The target is a TetR family transcriptional regulator from Amycolatopsis.

Target sequence: MPEPVKGLRERKRLETHRALATTAVRLVAERGLDQVTVEDISAAAGVSPRTFFNYFASKEDAVVIAHADTAERTQRTIEKFLATPKEVSTPRAFVDALKEDFAQVDENREEWLGRMKAIQENATLHSRAVAMNHDTIAPMIEAIARRTGVDPKADLYPALVLSTLGGAVNAVLMLWYQHDGRMSALDLLDDAVELLLAGLPEPGGRAR

Starting nanobody, numbered sequentially along the chain: EVQLVESGGGLVQAGGSLRLSCVASGITVETAWLAWYRQPPGNERDWVATIAEAFILYADSVKGRFTVSRDNAKNTLYLQMNSLEPEDTATYYCWDIYNDIWGQGTLVTVSS

Backbone model:
């Protein structure tokens, strides 16, 4: 009789990754990056340093990598994006495809506030967070190019859309953090994409 | 009309290797967006790998053991599976993401 052993192993892996990540975020937000070691994180999470290194290359990675299954999440986003009807604009379709994952900012508010605090206070963490998204760039650009029928090596549009939406996500997280996570991050993301689709009009509707 | 036909499944012992094929018609494998999925007995399908013109993406559970490749002359997608484990036992499907067309699947059984 086939047991769902793979499901249990994967669930345990995701649980351990999350425990290490949330512990790292908490300790760094409380003490500062330079005052926290892998040994501190491991002990607080109830694992050995050897186990920590099965999941993360560094303490910095444990703070900035929120999810163990980044490749799977990237694939799922691509699938949702490509399945969105062509009548929906490309920037809206992309934002809509990100919403399931982005909802976790609101759902895990305290963790994300701590993560944002750590990143804002440590330039090395900011740089690392940017680097961790590198492997998502080519798939996302290709998805946009495929949807819009352009050659991404010749047309600016796919890279521009991705970069602009990345900037919008960052702006949303900054404002959300400044308000102690009391605003809806999802609502802010919707507002951001609407402003972009409107061509970033001057506040108060004074576009020339 | 797009069609995808998988083959190459079978029984293999743990630690062994197997190469799956997905022969395509109605699309050009060289530029297509294709994925391998697998469905373990009694479980939901799991994503294995995706290949497109500019990238290949692997699920963490298979990274380093499985390799996706293309033979453009034969319009065929391959999945080379090495270091197989009993947990890799599943029906393997190829999928054209853009056209939403699935193959019929090929069964891989990995014995301990």
């Amino acid at each position: 009789m086939p047991e769902p052993v793979k499901g249990l192993r994967e669930r345990k892996r995701l649980e351990t990754h999350r425990a290490l990540a949330t512990t790292a975020v908490r300790l760094v937000a409380e003490r500062g990056l330079d005052q926290v070691t892998v040994e501190d994180i491991s002990a607080a999470a109830g694992v050995s340093p050897r186990t920590f290194f099965n999941y993360f290359a560094s303490k910095e990675d444990a703070v900035v990598i929120a999810h163990a299954d980044t490749a799977e999440r990237t694939q799922r986003t691509i699938e949702k994006f490509l399945a969105t009807p062509k009548e929906v604009s490309t920037p809206r379709a992309f934002v809509d495809a990100l919403k399931e994952d982005f909802a976790q900012v609101d759902e895990n508010r305290e963790e994300w506030l701590g993560r944002m605090k750590a990143i804002q206070e440590n330039a090395t963490l900011h740089s690392r967070a940017v680097a961790m998204n590198h492997d998502t760039i080519a798939p996302m650009i290709e998805a946009i190019a495929r949807r819009t029928g352009v050659d991404p090596k010749a047309d600016l549009y796919p890279a521009l859309v991705l970069s602009t939406l990345g900037g919008a996500v960052n702006a949303v997280l900054m404002l959300w953090y400044q308000h102690d996570g009391r605003m809806s991050a999802l609502d802010l993301l919707d507002d951001a994409v609407e402003l972009l689709l409107a061509g970033l009009p001057e506040p108060g509707g004074r576009a020339r | 009309e797009v069609q995808l036909v998988e083959s190459g499944g079978g029984l293999v012992q743990a630690g062994g290797s197997l190469r799956l094929s997905c022969v395509a018609s109605g699309i050009t494998v060289e530029t297509a967006w294709l994925a391998w999925y697998r469905q373990p007995p009694g479980n939901e399908r799991d994503w294995v790998a995706t290949i497109a013109e500019a990238f290949i993406l692997y699920a963490d559970s298979v990274k380093g053991r499985f390799t996706v490749s293309r033979d453009n002359a034969k319009n065929t997608l391959y999945l080379q599976m090495n270091s197989l484990e009993p947990e890799d036992t599943a029906t393997y499907y190829c999928w054209d993401i853009y056209n939403d067309i699935w193959g019929q699947g090929t069964l891989v059984t990995v014995s301990s």

All structures and binding effects described here are computed predictions rather than measurements.

## Variant 1: F55Y

In the starting design, our first reference, CDR2's Phe55 rests against target Ala138, Pro139 and Glu142. What does adding a hydroxyl do?

Result: Predicted affinity falls, and no reliable binding arrangement emerges. The polar group may be poorly accommodated on this partly nonpolar patch.

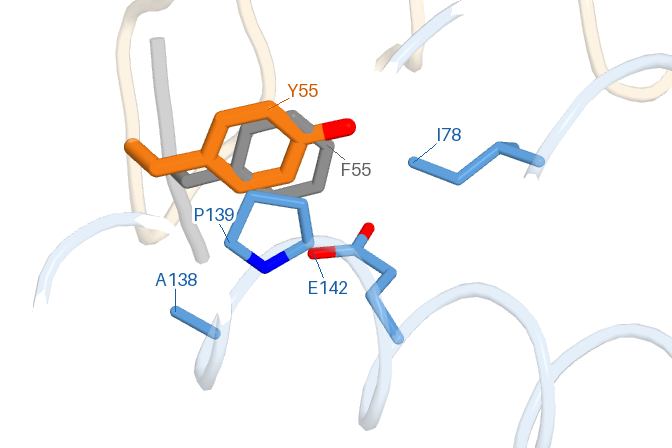
F55Y near target Ala138, Pro139 and Glu142, with the old side chain gray, the new one orange and target residues blue. Each close-up shows one of several predicted models, with close polar atoms joined by dashes; a bond that most other predictions lack is treated as absent in the text.

## Variant 2: Y98R

CDR3's Tyr98 lies against target Arg146. How does arginine fare here?

Result: Predicted affinity falls, and the binder's placement is uncertain. Repulsion between the arginines is a plausible cause.

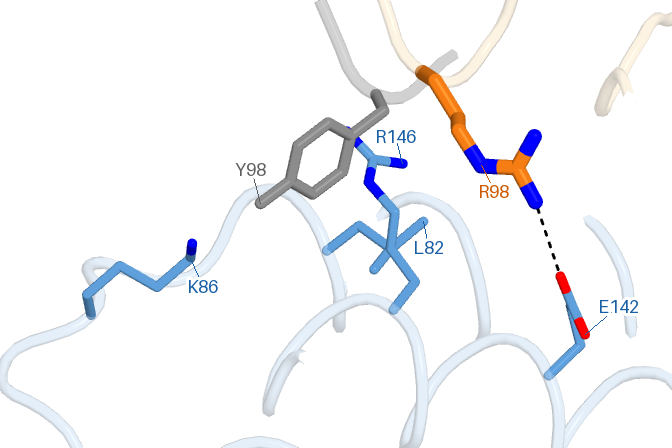
Y98R near target Leu82, Lys86 and Arg146.

## Variant 3: L57F+Y58F

In CDR2, Leu57 contacts target Ala71 and Thr74, while Tyr58 only grazes Ala71. What if both become phenylalanine?

Result: Predicted affinity falls sharply, with no dependable model of the complex. A rigid ring may fit badly at 57, but the mutations cannot be judged separately.

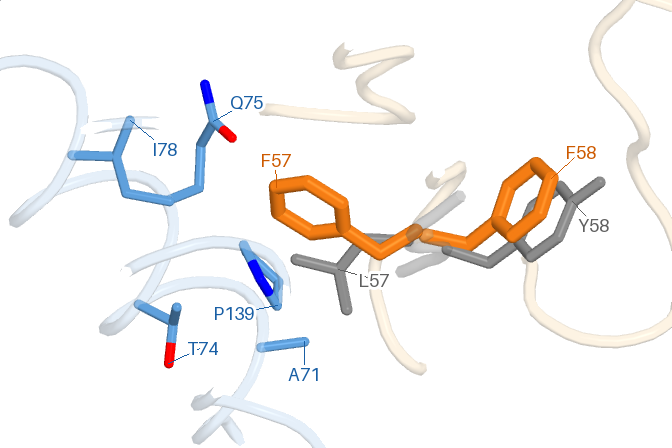
L57F+Y58F near target Ala71, Thr74 and Gln75.

## Variant 4: F55R

Target Glu142 is among the neighbors of binder Phe55. What happens with a positive charge at 55?

Result: There is a large fall in predicted affinity, and the docking is unresolved. Any attraction to Glu142 probably fails to repay the loss of nonpolar contact with target Ala138 and Pro139.

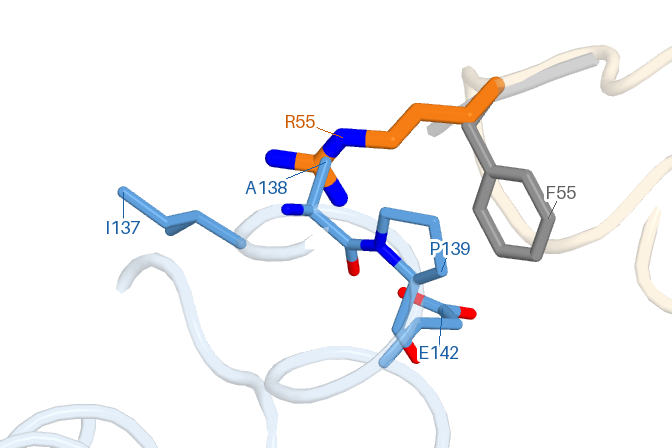
F55R laid onto the earlier design's pose, near target Ala138, Pro139 and Glu142.

## Variant 5: A54Y

CDR2's Ala54 makes only slight contact with target Glu142. What does a much larger side chain do?

Result: Predicted affinity rises, and this variant becomes the reference. Tyr54 lies against Glu142 and reaches target loop residues Pro152 and Lys153. The backbones of binder Glu53 and Tyr54 also hydrogen-bond to Glu142. The ring likely helps by covering previously unused surface.

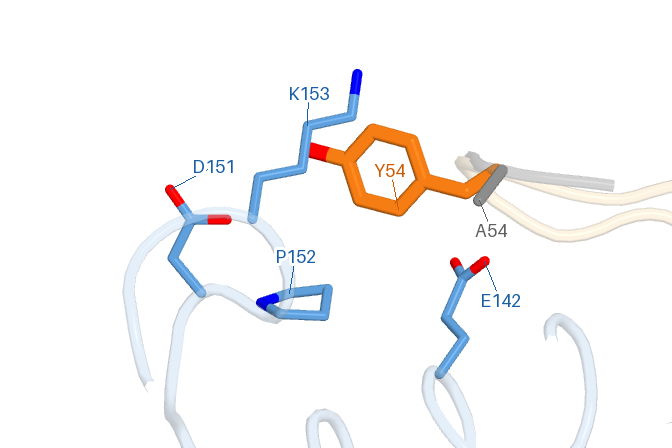
A54Y near target Glu142, Pro152 and Lys153.

## Variant 6: L57M

In the new reference, binder Leu57 touches target Thr74. How does unbranched methionine compare?

Result: Predicted affinity rises, so L57M joins A54Y in the reference. Met57 keeps Thr74 and adds target Gln75 and Pro139. Its longer, flexible chain seems suited to spanning these helical stretches.

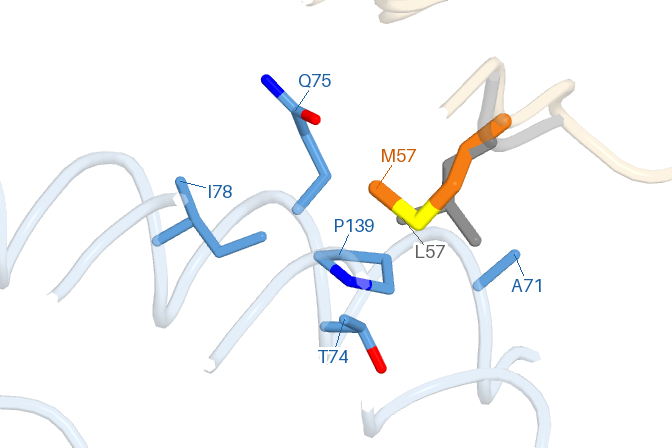
L57M near target Thr74, Gln75 and Pro139.

## Variant 7: A35G+Y98F

CDR1's Ala35 has no consistent target contact. Binder Tyr98 now lies against target Leu82 and Arg146 and hydrogen-bonds to Lys86. What follows from trimming both side chains?

Result: Predicted affinity falls. Phe98 retains Leu82 and Arg146 but loses the hydrogen bond, and Gly35 stays out of contact. The lost bond could be responsible, as could a loosening of the nanobody by glycine.

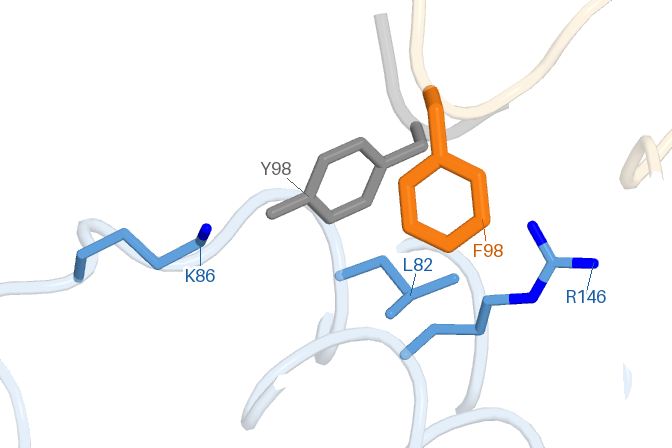
The Y98F mutation near target Leu82, Lys86 and Arg146.

## Variant 8: Y98R

Binder Tyr98 touches target Leu82, Lys86 and Arg146. Does arginine behave differently now that A54Y and L57M are present?

Result: Predicted affinity again falls, this time steeply. Arg98 gives up the tyrosine's contacts and sits close to the similarly charged Arg146, which supports the repulsion suspected earlier.

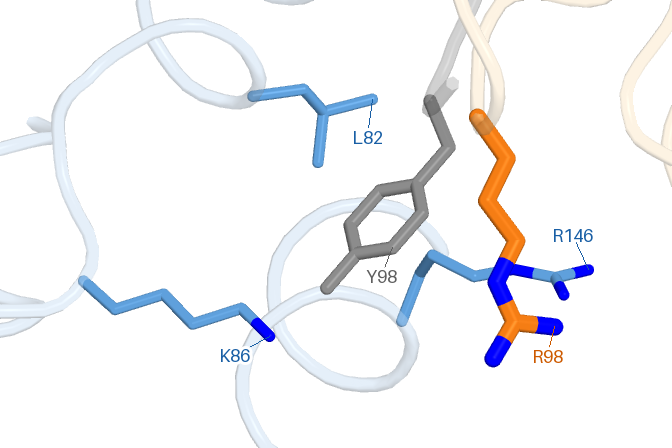
Y98R near target Leu82, Lys86 and Arg146.

## Variant 9: M57Y+Y98W

Binder Met57 meets target Thr74, Gln75 and Pro139, while Tyr98 meets Leu82, Lys86 and Arg146. What do bulkier aromatics do at these positions?

Result: Predicted affinity falls a long way, and the binder cannot be placed with confidence. Both variants with a ring at 57 fare badly, which suggests crowding, though each carries another mutation.

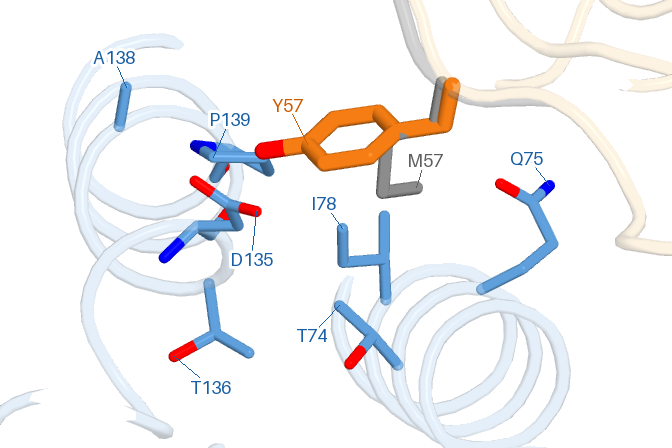
The M57Y mutation laid onto the earlier design's pose, near target Thr74, Gln75 and Pro139.

## Variant 10: I97R

CDR3's Ile97 lightly brushes target Gln75, Glu79 and Leu82. How does arginine fare beside this glutamate?

Result: Predicted affinity falls markedly. Arg97 forms a salt bridge with Glu79 and contacts Leu82, but the hydrogen bonds from binder Tyr37 to Glu79 and from binder Tyr98 to target Lys86 disappear. The bridge, and some contacts gained elsewhere, apparently do not offset that disruption.

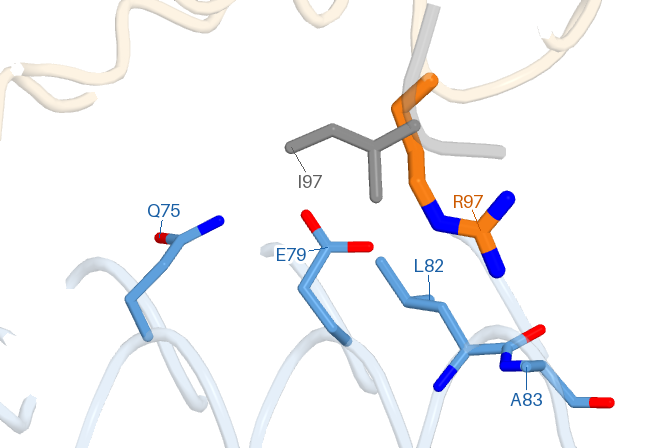
I97R near target Gln75, Glu79 and Leu82.

## Variant 11: F55Y

In the current reference, binder Phe55 rests on target Pro139 and Glu142. What does the hydroxyl do in this setting?

Result: A large fall in predicted affinity follows. Tyr55 touches the same residues, so the contacts do not explain it. One possibility is that the hydroxyl sheds water without finding a hydrogen-bond partner.

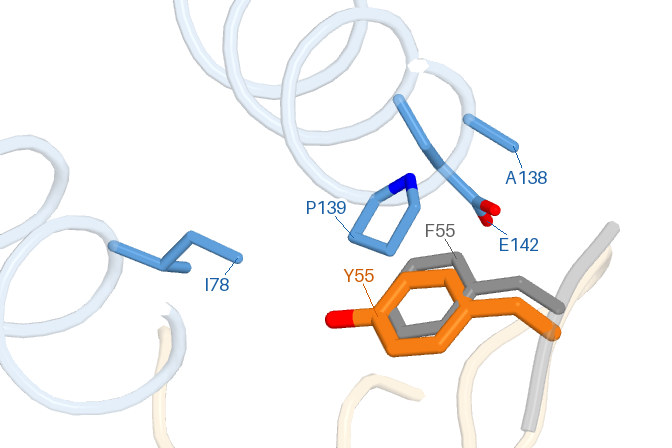
F55Y near target Pro139 and Glu142.

## Variant 12: F55M

What if binder Phe55, against target Pro139 and Glu142, gives way to a nonpolar chain with no ring?

Result: Predicted affinity is essentially unchanged, and the reference keeps Phe55. Met55 preserves both contacts, and its backbone hydrogen-bonds to Glu142. Set beside tyrosine and arginine, this suggests that nonpolar character matters more here than aromaticity.

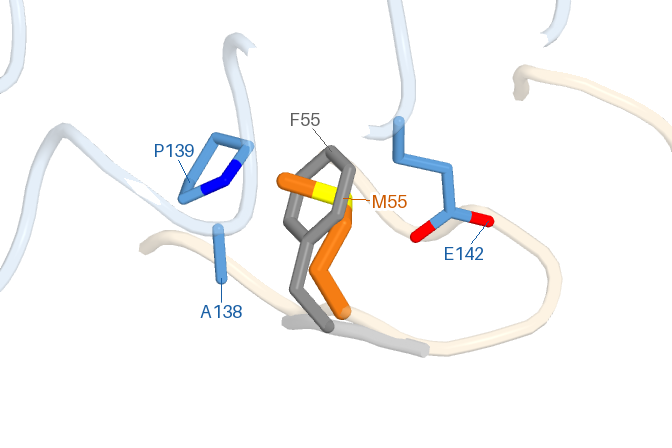
F55M near target Ala138, Pro139 and Glu142.

## Variant 13: A52M

CDR2's Ala52 hardly reaches target Glu142. What does lengthening it do?

Result: Predicted affinity falls. Met52 contacts target Ile78, Pro139 and Glu142, but binder Trp33 loses Ile78 and binder Met57 loses target Thr74. The added bulk seems to compete with its neighbors for space.

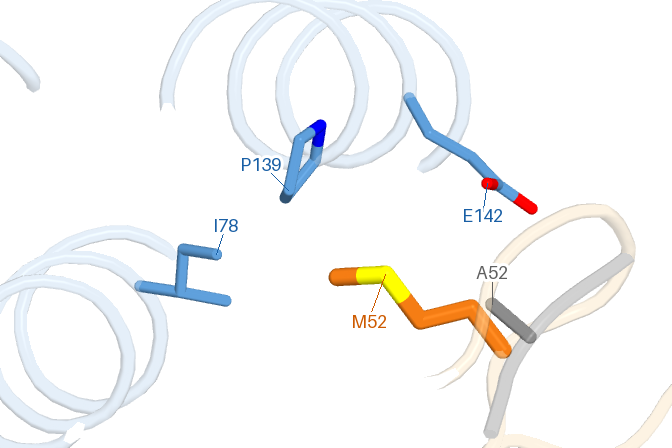
A52M near target Ile78, Pro139 and Glu142.

## Variant 14: Y54A

Binder Tyr54 contacts target Glu142, Pro152 and Lys153. What happens if alanine returns while Met57 stays?

Result: The reversal brings a fall in predicted affinity. Ala54 only skims target Ala138 and Glu142, and the backbone hydrogen bonds from binder positions 53 and 54 to Glu142 are lost. This mirrors variant 5 and suggests that the ring also helps position CDR2.

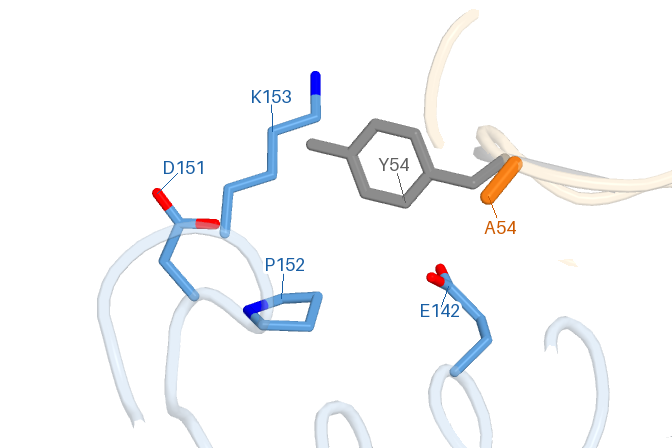
Y54A near target Glu142, Pro152 and Lys153.

## Variant 15: W33L+A52G

CDR1's Trp33 spreads across target Ile78, Leu82, Glu142, Ala143 and Arg146, while binder Ala52 is in faint contact with Glu142. What comes of shrinking both?

Result: Predicted affinity rises substantially, and both mutations enter the reference. Leu33 keeps only Arg146, and Gly52 just brushes Glu142 and Arg146. Elsewhere, binder Thr31 gains a backbone hydrogen bond to Arg146, Phe55 reaches target Ala138, and Met57 reaches target Ala71. The Thr31 and Phe55 contacts also appear in weaker variants, so they are an incomplete explanation. Less bulk may let the loops settle more comfortably, but neither mutation can be credited alone.

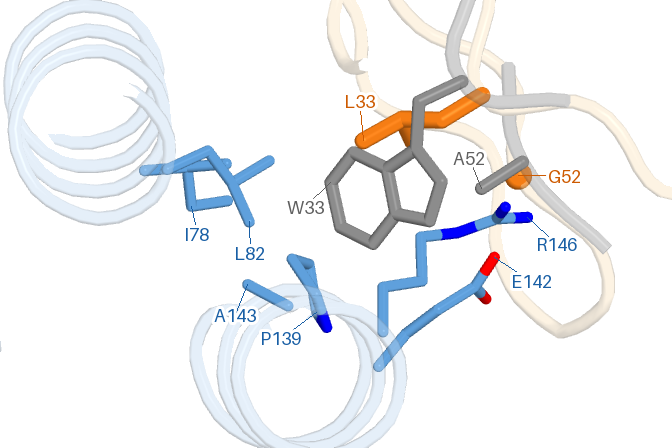
W33L+A52G near target Ile78, Leu82, Glu142 and Arg146.

## Variant 16: M57E

Binder Met57 now touches target Ala71, Thr74, Gln75 and Pro139. How does a similarly sized acidic side chain compare?

Result: Predicted affinity falls heavily, leaving no trustworthy bound arrangement. Burying a carboxylate among these uncharged residues is probably costly.

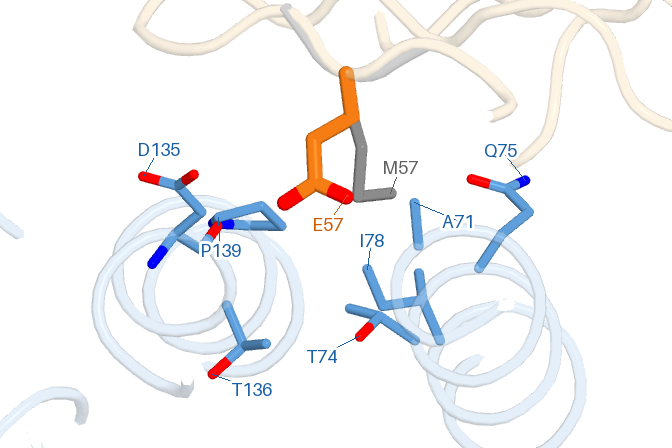
M57E laid onto the earlier design's pose, near target Ala71, Thr74, Gln75 and Pro139.

## What the target wants

The best design is variant 15, which carries W33L+A52G+A54Y+L57M. Its modelled interface is confident, and its predicted affinity is far above that of the start.

Final sequence: EVQLVESGGGLVQAGGSLRLSCVASGITVETALLAWYRQPPGNERDWVATIGEYFIMYADSVKGRFTVSRDNAKNTLYLQMNSLEPEDTATYYCWDIYNDIWGQGTLVTVSS

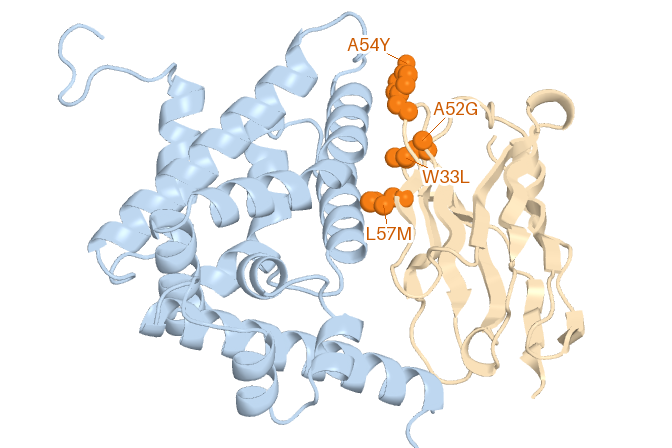
The final complex, with the target pale blue, the binder pale orange and side chains that differ from the start as orange spheres.

The predictions favor a close, largely nonpolar fit from CDR2. They prefer tyrosine at binder position 54, reaching target Pro152 and Lys153, with the nearby backbone bonded to target Glu142. At 55 they favor phenylalanine or methionine over target Pro139, and at 57 a flexible methionine spanning target Ala71, Thr74, Gln75 and Pro139. Leucine at 33 and glycine at 52 are favored as a pair, and tyrosine remains the best tested choice at 98, against target Leu82.

Several unmutated binder residues complete the modelled interface, though their importance is untested. Trp47 and Thr50 meet target Gln75, Tyr37 and Trp95 engage target Glu79, Thr31 bonds to target Arg146, and Glu87 forms a salt bridge with target Arg9.

The predictions argue against tyrosine or arginine at binder position 55, glutamate and possibly rings at 57, extra bulk at 52, and arginine at 97 or 98. New contacts tend to be favored when they extend the interface without displacing those already there.